Q: The target is MraZ, a transcriptional regulator from Alphaproteobacteria, possibly just one domain of it.

Target sequence: MAVFLSAFANKVDKKGRVSVPATFRAALDKERSSGVILYPSFKLPCLEGCGDERIEQIVESIDALDAFSEQAENLQTILADSVRLSVDGDGRIMLPEPLAQFAAITDTAMFVGLGRGFQLWEPAAFEDHRRSARDRARESGATLHLVKKDYTGGPEGGRR

Starting binder, a 64-residue minibinder: MTVEELHMASIFAVNRLENLLWDMADKIDDEDEREELEDRIHRVAFRAEQLILRLKEEAEREEQ

The predicted pose of the binder on its target:
């Protein structure tokens, strides 16, 4: 299972190439993805990114839904808008102009890991989004809740 | 530091170095030279990232 963590700002060259972060490339290799899949976000001014496993899950979810439901139509739109991008031998993808224009990405793309997928943002737009999310969390007093797992490991973030 | 802490610190350090080198390349007026150097900057960063991964994998094998 691929896990995408952390955020990285990478420059986009004049040809529209941008490096995929090294840890994101490692995650894609672990699931043996054929490349990076990008599509426009429904909710945010960013691109959603993932590997093959996630797209297969979307296809399976559509099969389980009523073919004419709003949910099925939304997922089908994701598939129709999705572009598969090859990672070249130097770890870069060619960002298609329509996708770059959608997210307003020009000279810098912010890769943001979100667990099972990631996002690509224009950096200032991401900062605006992050500021708004932090303000909402502070005002609401939100706390982090995790699904508990059985562990036999030692302590994390060691001392000394 | 743990192996994981060293791995992530190294990845972030390479990313920061690459971005600073891009900012230096932006000061070059000659477009052909700037593009050549940008490609070289990328390749240096890519090779460093591959070395970091190799070091992490070897260190993790020693822990098992």
């Amino acid at each position: 299972m691929a896990v995408f963590l952390s955020a990285f700002a990478n420059k986009v060259d004049k040809k529209g190439r941008v490096s995929v972060p090294a840890t994101f490339r490692a995650a894609l290799d672990k699931e043996r993805s054929s490349g990076v899949i990008l599509y426009p976000s429904f909710k945010l001014p960013c691109l959603e990114g993932c590997g093959d496993e996630r797209i297969e899950q979307i296809v399976e979810s559509i099969d389980a839904l009523d073919a004419f439901s709003e949910q099925a139509e939304n997922l089908q739109t994701i598939l129709a808008d999705s572009v598969r991008l090859s990672v070249d031998g130097d770890g870069r993808i060619m960002l298609p102009e329509p996708l770059a224009q959608f997210a307003a990405i020009t000279d810098t793309a912010m890769f943001v890991g979100l667990g099972r997928g990631f996002q690509l943002w224009e950096p200032a737009a991401f900062e605006d989004h992050r500021r708004s999310a932090r303000d909402r969390a502070r005002e609401s007093g939100a706390t982090l809740h995790l699904v508990k797992k059985d562990y036999t490991g030692g302590p994390e973030g060691g001392r000394r | 530091m743990t192996v994981e802490e060293l791995h992530m610190a190294s990845i972030f350090a390479v990313n920061r170095l690459e971005n600073l080198l891009w900012d230096m390349a932006d000061k070059i007026d000659d477009e052909d030279e700037r593009e050549e150097l940008e490609d070289r900057i990328h390749r240096v960063a890519f090779r460093a990232e591959q070395l970091i991964l190799r070091l992490k994998e070897e260190a993790e094998r020693e822990e098992q």

What is the site like?

A: It spans target strands around Phe8, Arg17, Ser19 and Arg92, a helix carrying Ala22, Thr23, Arg25 and Ala26, and loops bearing Lys14 and Asp90. The binder lays two helices against it. Every structure and binding outcome here is computed, not measured.

Q: Tell me plainly whether the first trial, R43K with L53F, helps or harms binding.

A: It helps, by prediction, and becomes the baseline. Neither old residue on the binder's second helix makes steady contact. Lys43 now forms a salt bridge with target Asp90, though near the positive Arg92, and Phe53 rests on target Ala22, Thr23 and Ala26. Small side chains there plausibly leave room for a ring, but either mutation could supply the gain.

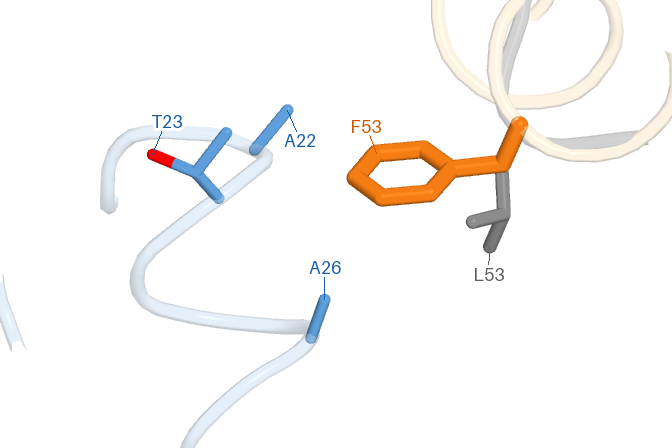
L53F beside target Ala22, Thr23 and Ala26, with the old side chain gray, the new one orange and target residues blue. In every panel, a dashed line is a polar contact in that particular model; the text goes by what most predictions agree on, which may be fewer bonds.

Q: Does the F12H, H42F variant bind more tightly than the baseline?

A: No; predicted binding is weaker. On the first helix, His12 keeps target Phe8 but loses Ser6. On the second, Phe42 lies against target Arg17, Ser19 and Arg92, but cannot make histidine's hydrogen bonds to Ser19 and the Asp90 backbone.

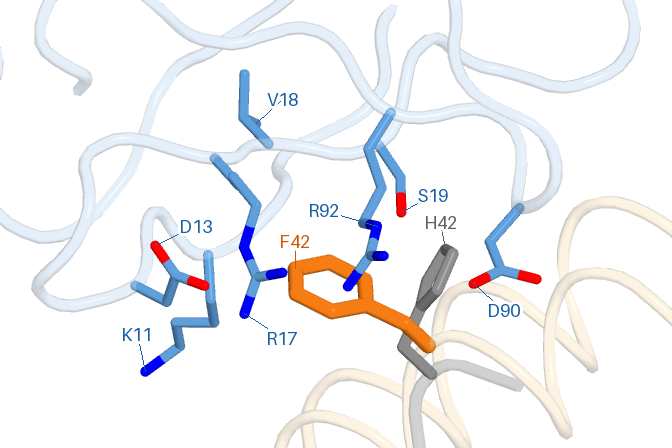
H42F with target Arg17, Ser19, Asp90 and Arg92.

Q: Should F12N, N15M, E35D be considered a gain-of-binding variant?

A: No, it loses heavily in the prediction, with no reliable placement on the target. Binder Phe12 and Asn15 normally flank target Phe8, and Asn15 hydrogen-bonds to target Asn10, while binder Glu35 only grazes target Lys14. Removing a ring and a polar partner may be the cost.

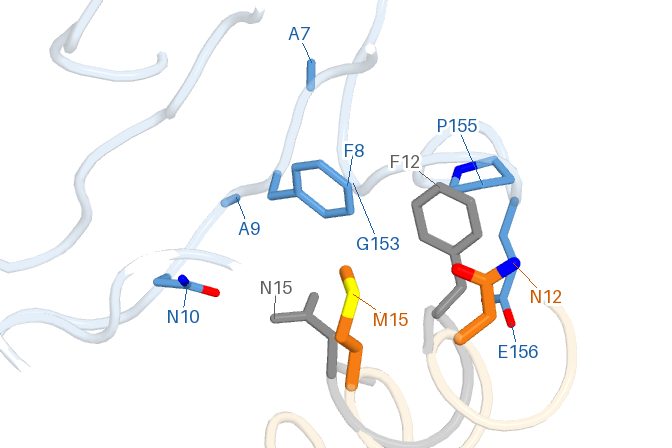
N15M and F12N near target Phe8, Ala9 and Asn10.

Q: True or false: R34M with E49L makes the binder weaker.

A: True, it is predicted to weaken. Met34 removes a positive charge near target Lys14, which sounds useful. However, Leu49 keeps only target Ala22, giving up glutamate's salt bridge to Arg25, and that may outweigh the relief.

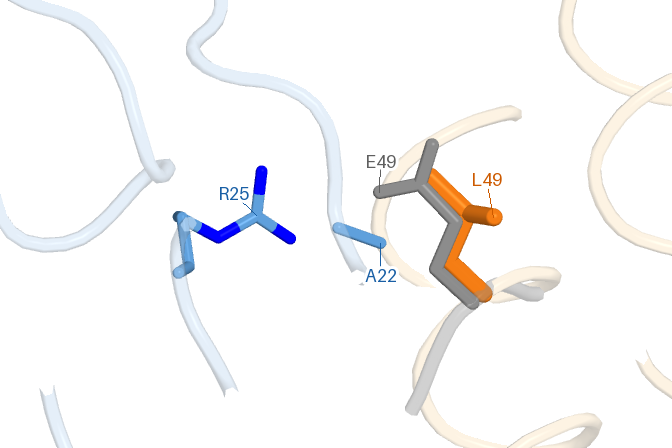
E49L with target Ala22 and Arg25.

Q: Do W22F, E35Q and F53Y make it bind better?

A: No, modelled binding is far worse. Binder Phe22 keeps target Lys11 but loses Asp13, and Gln35 merely brushes target Arg17. Tyr53 retains only Ala26 of the target's helical patch, so its hydroxyl may fit poorly. Binder Asp39 also loses its bridge to target Arg92.

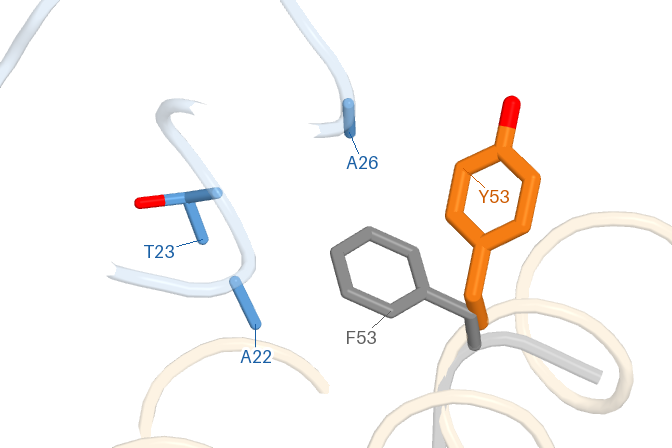
F53Y with target Ala22, Thr23 and Ala26.

Q: Do H7F, E62A and E63A help or harm?

A: They help in the prediction and join the baseline. Binder His7 has no lasting contact, whereas Phe7 settles on target Thr23, whose methyl group suits a nonpolar neighbour; binder Met8 loses that contact. Binder positions 62 and 63 stay off the interface, though removing their charges could contribute.

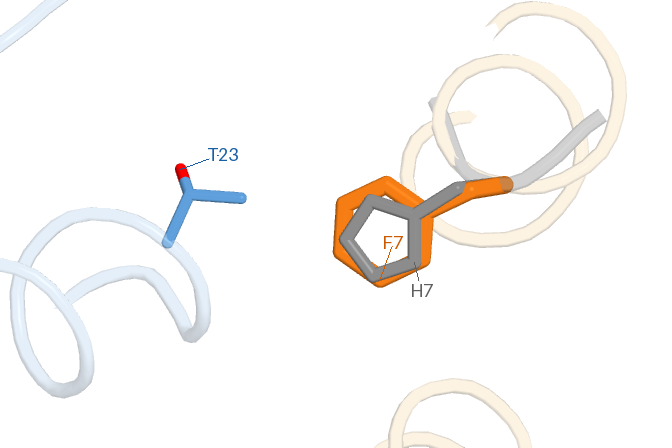
H7F with target Thr23.

Q: Does the F46A, E49D, F53R variant bind more tightly than the baseline?

A: No; predicted binding is much weaker, and no dependable arrangement emerges. The mutations remove the binder's ring on target Arg25, Asp90 and Gly91, shorten the acid reaching Arg25, and replace the ring on the target helix with a charge. Their shares cannot be separated.

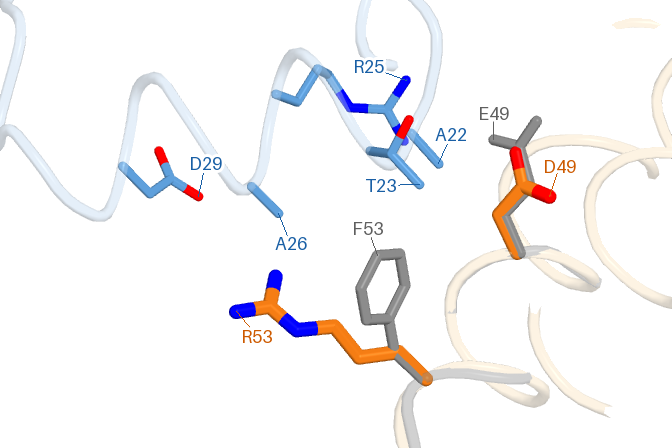
F53R and E49D near target Ala22, Thr23, Arg25 and Ala26.

Q: Is E18Q, D23L, K43R a gain-of-binding variant?

A: No, it is expected to lose binding. Binder position 18 stays marginal. Leu23 drops the salt bridge to target Lys11, although binder Asp26 picks one up. Arg43 loses the bridge to target Asp90, suggesting that charge alone is insufficient there.

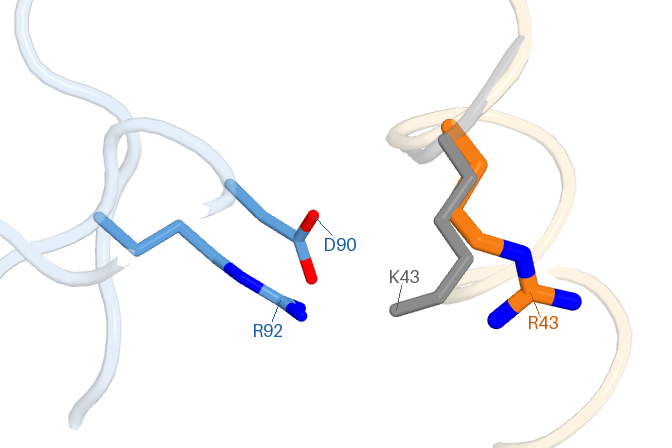
K43R with target Asp90 and Arg92.

Q: True or false: R16E, R34Q and L51F weaken binding.

A: True, by prediction. Binder positions 16 and 51 have no steady contact before or after. Gln34 replaces repulsion from target Lys14 with a hydrogen bond, but binder Glu31 loses its salt bridge to that lysine. The contacts do not clearly explain the decline.

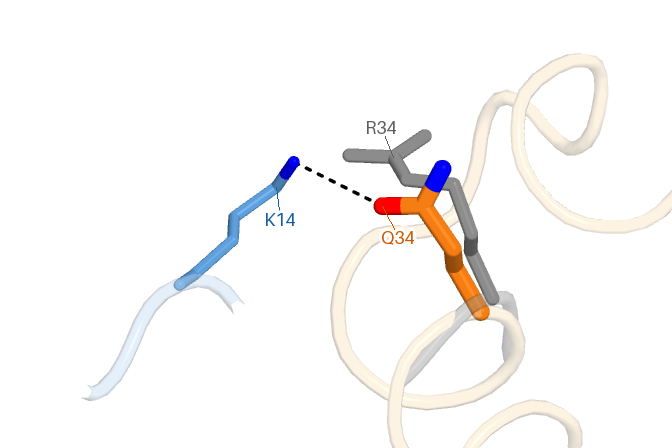
R34Q with target Lys14.

Q: Do F7W, F46K and E49K improve binding?

A: No, computed binding is far worse, with no trustworthy pose. Trp7 enlarges the binder's ring at target Thr23, while two lysines replace the ring and acid beside target Arg25. Charge repulsion is a plausible cause.

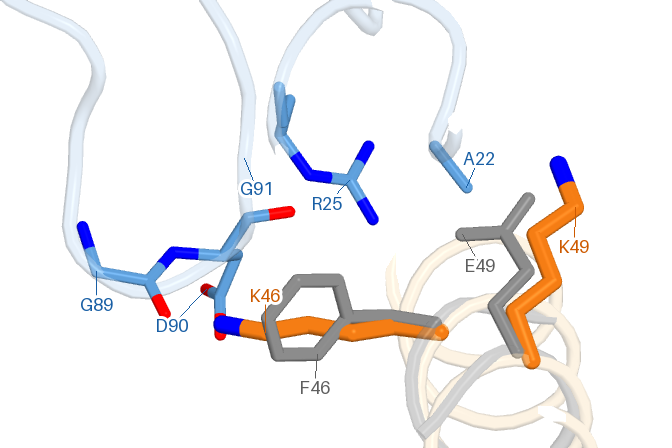
F46K and E49K, laid onto the earlier design's pose, near target Ala22, Arg25 and Asp90.

Q: Plainly, does E38H with H42R help or harm?

A: It helps greatly in the prediction, and both mutations enter the baseline. Binder position 38 has no steady contact either way. Arg42 keeps the hydrogen bond to target Ser19 and lies against Ser19 and Arg92, despite nearing the positive Arg25. Binder Lys43 now also nestles against target Asp90, clear of Arg92. Arginine's reach may improve the fit, but its effect is not isolated.

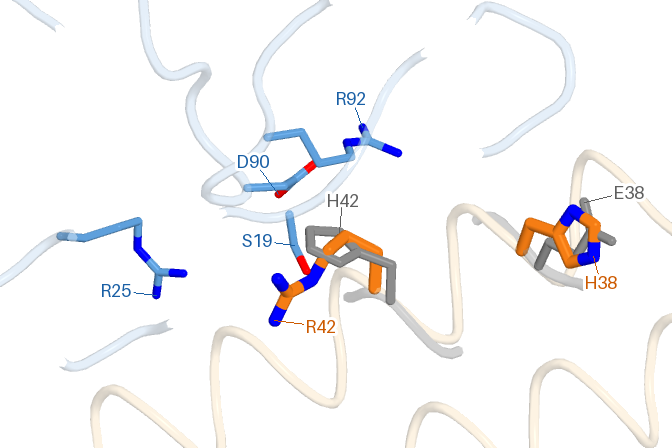
H42R and E38H with target Ser19, Arg25, Asp90 and Arg92.

Q: Does the D39S, R42K variant bind more tightly than the baseline?

A: No; predicted binding is far weaker. Ser39 gives up salt bridges to target Arg17 and Arg92. Lys42 hydrogen-bonds to target Ser19 and the Lys11 backbone but no longer leans on Arg92. The target's arginines probably want an acid nearby.

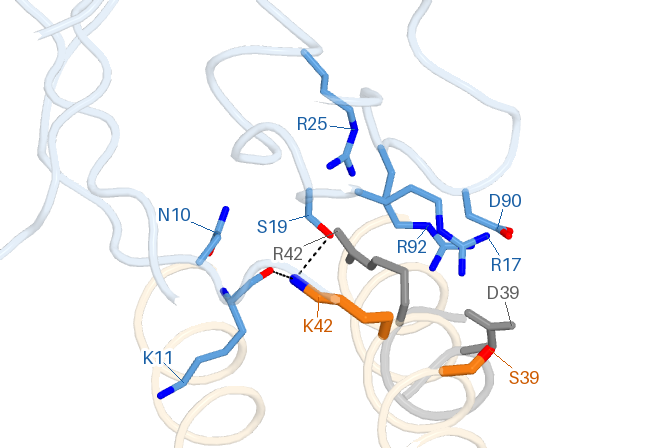
R42K and D39S with target Lys11, Arg17, Ser19 and Arg92.

Q: Should F12L with F53V count as a gain?

A: No, it loses modelled binding. Leu12 reaches target Phe8 but not Ser6, and Val53 loses hold of the target helix. Both are still hydrophobic, so size and shape seem to matter.

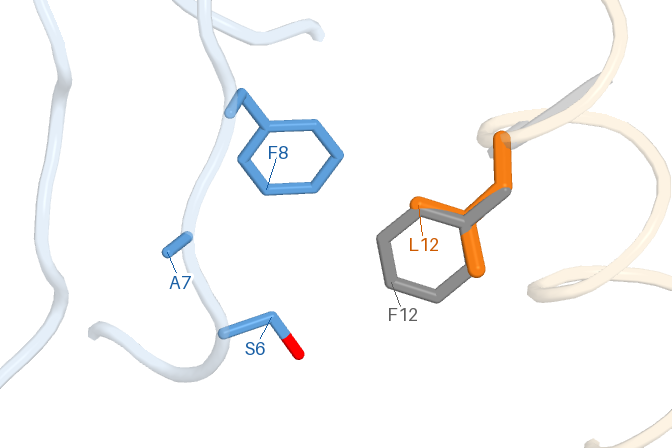
F12L with target Ser6, Ala7 and Phe8.

Q: True or false: R42W, K43Y and F53Q weaken the binder.

A: True, and the predicted drop is large. Trp42 lies on target Asp13, Arg17 and Arg92 without the Ser19 hydrogen bond. Tyr43 loses target Asp90, and Gln53 loses the helical patch.

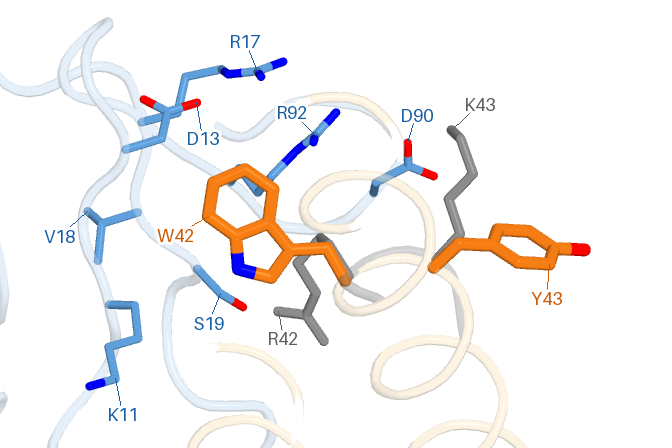
R42W and K43Y with target Asp13, Arg17, Ser19, Asp90 and Arg92.

Q: Does F12W with E18D make it bind better?

A: No, it is predicted to bind worse. Trp12 adds target Ala7 to Ser6 and Phe8, while Asp18 loses a faint touch on target Ser19. Binder Lys43 sits less snugly on target Asp90. The reason is unclear, but broader contact evidently guarantees nothing.

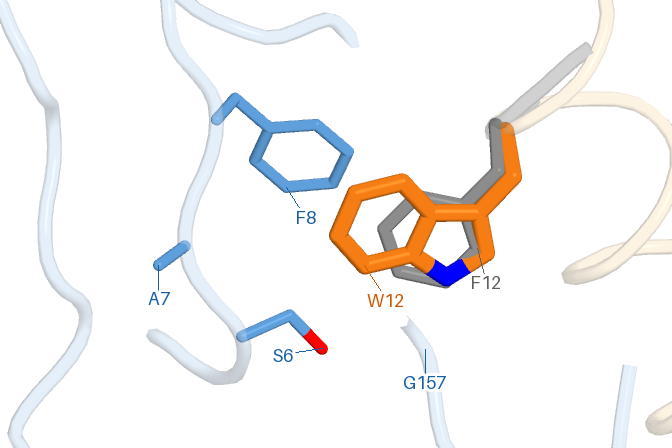
F12W with target Ser6, Ala7 and Phe8.

Q: Does E18D with F46I help or harm?

A: It harms predicted binding severely. Asp18 still skims target Ser19, but Ile46 keeps only target Asp90, losing Arg25 and Gly91, and binder Arg42 loses its Ser19 hydrogen bond. E18D appears in the preceding, milder loss too, hinting that the flat ring at 46 matters.

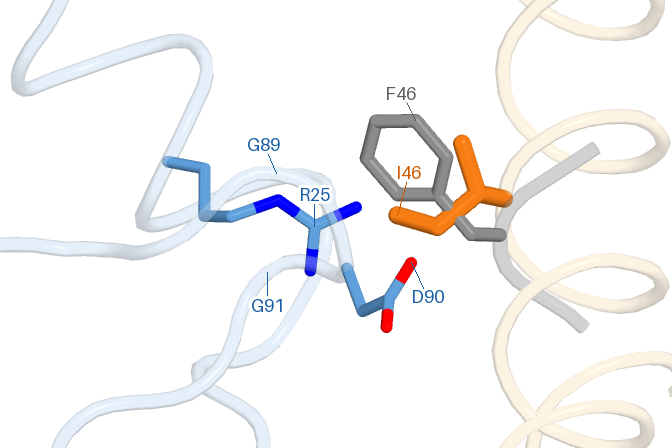
F46I with target Arg25, Asp90 and Gly91.

Q: Which design is best overall?

A: The one carrying H7F, E38H, H42R, R43K, L53F, E62A and E63A. Its predicted binding is far better than the start's, with a confidently modelled interface.

Final sequence: MTVEELFMASIFAVNRLENLLWDMADKIDDEDEREELHDRIRKVAFRAEQLIFRLKEEAERAAQ

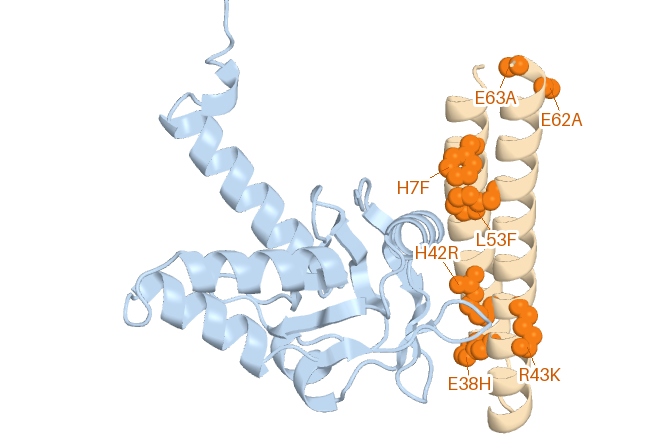
The final complex, with target pale blue, binder pale orange and changed side chains as orange spheres.

Q: What does this target want from a binder?

A: The predictions favor phenylalanine at binder positions 7 and 53 against the target helix, at 12 against target Phe8, and at 46 against target Arg25 and Gly91. Binder Ile11, Asn15, Asn19 and Trp22 cover the stretch from target Phe8 to Asp13.

They also favor matched polar partners: binder Asp23 for target Lys11, Glu31 and Glu35 for Lys14, Asp39 for Arg17 and Arg92, Glu49 for Arg25, Arg42 for Ser19, and Lys43 for Asp90.

They disfavor shrinking or polarizing those rings, removing the bridging acids, placing aromatics at binder position 42, or putting lysines at 46 and 49. Because mutations come in groups, each single-position preference remains an inference.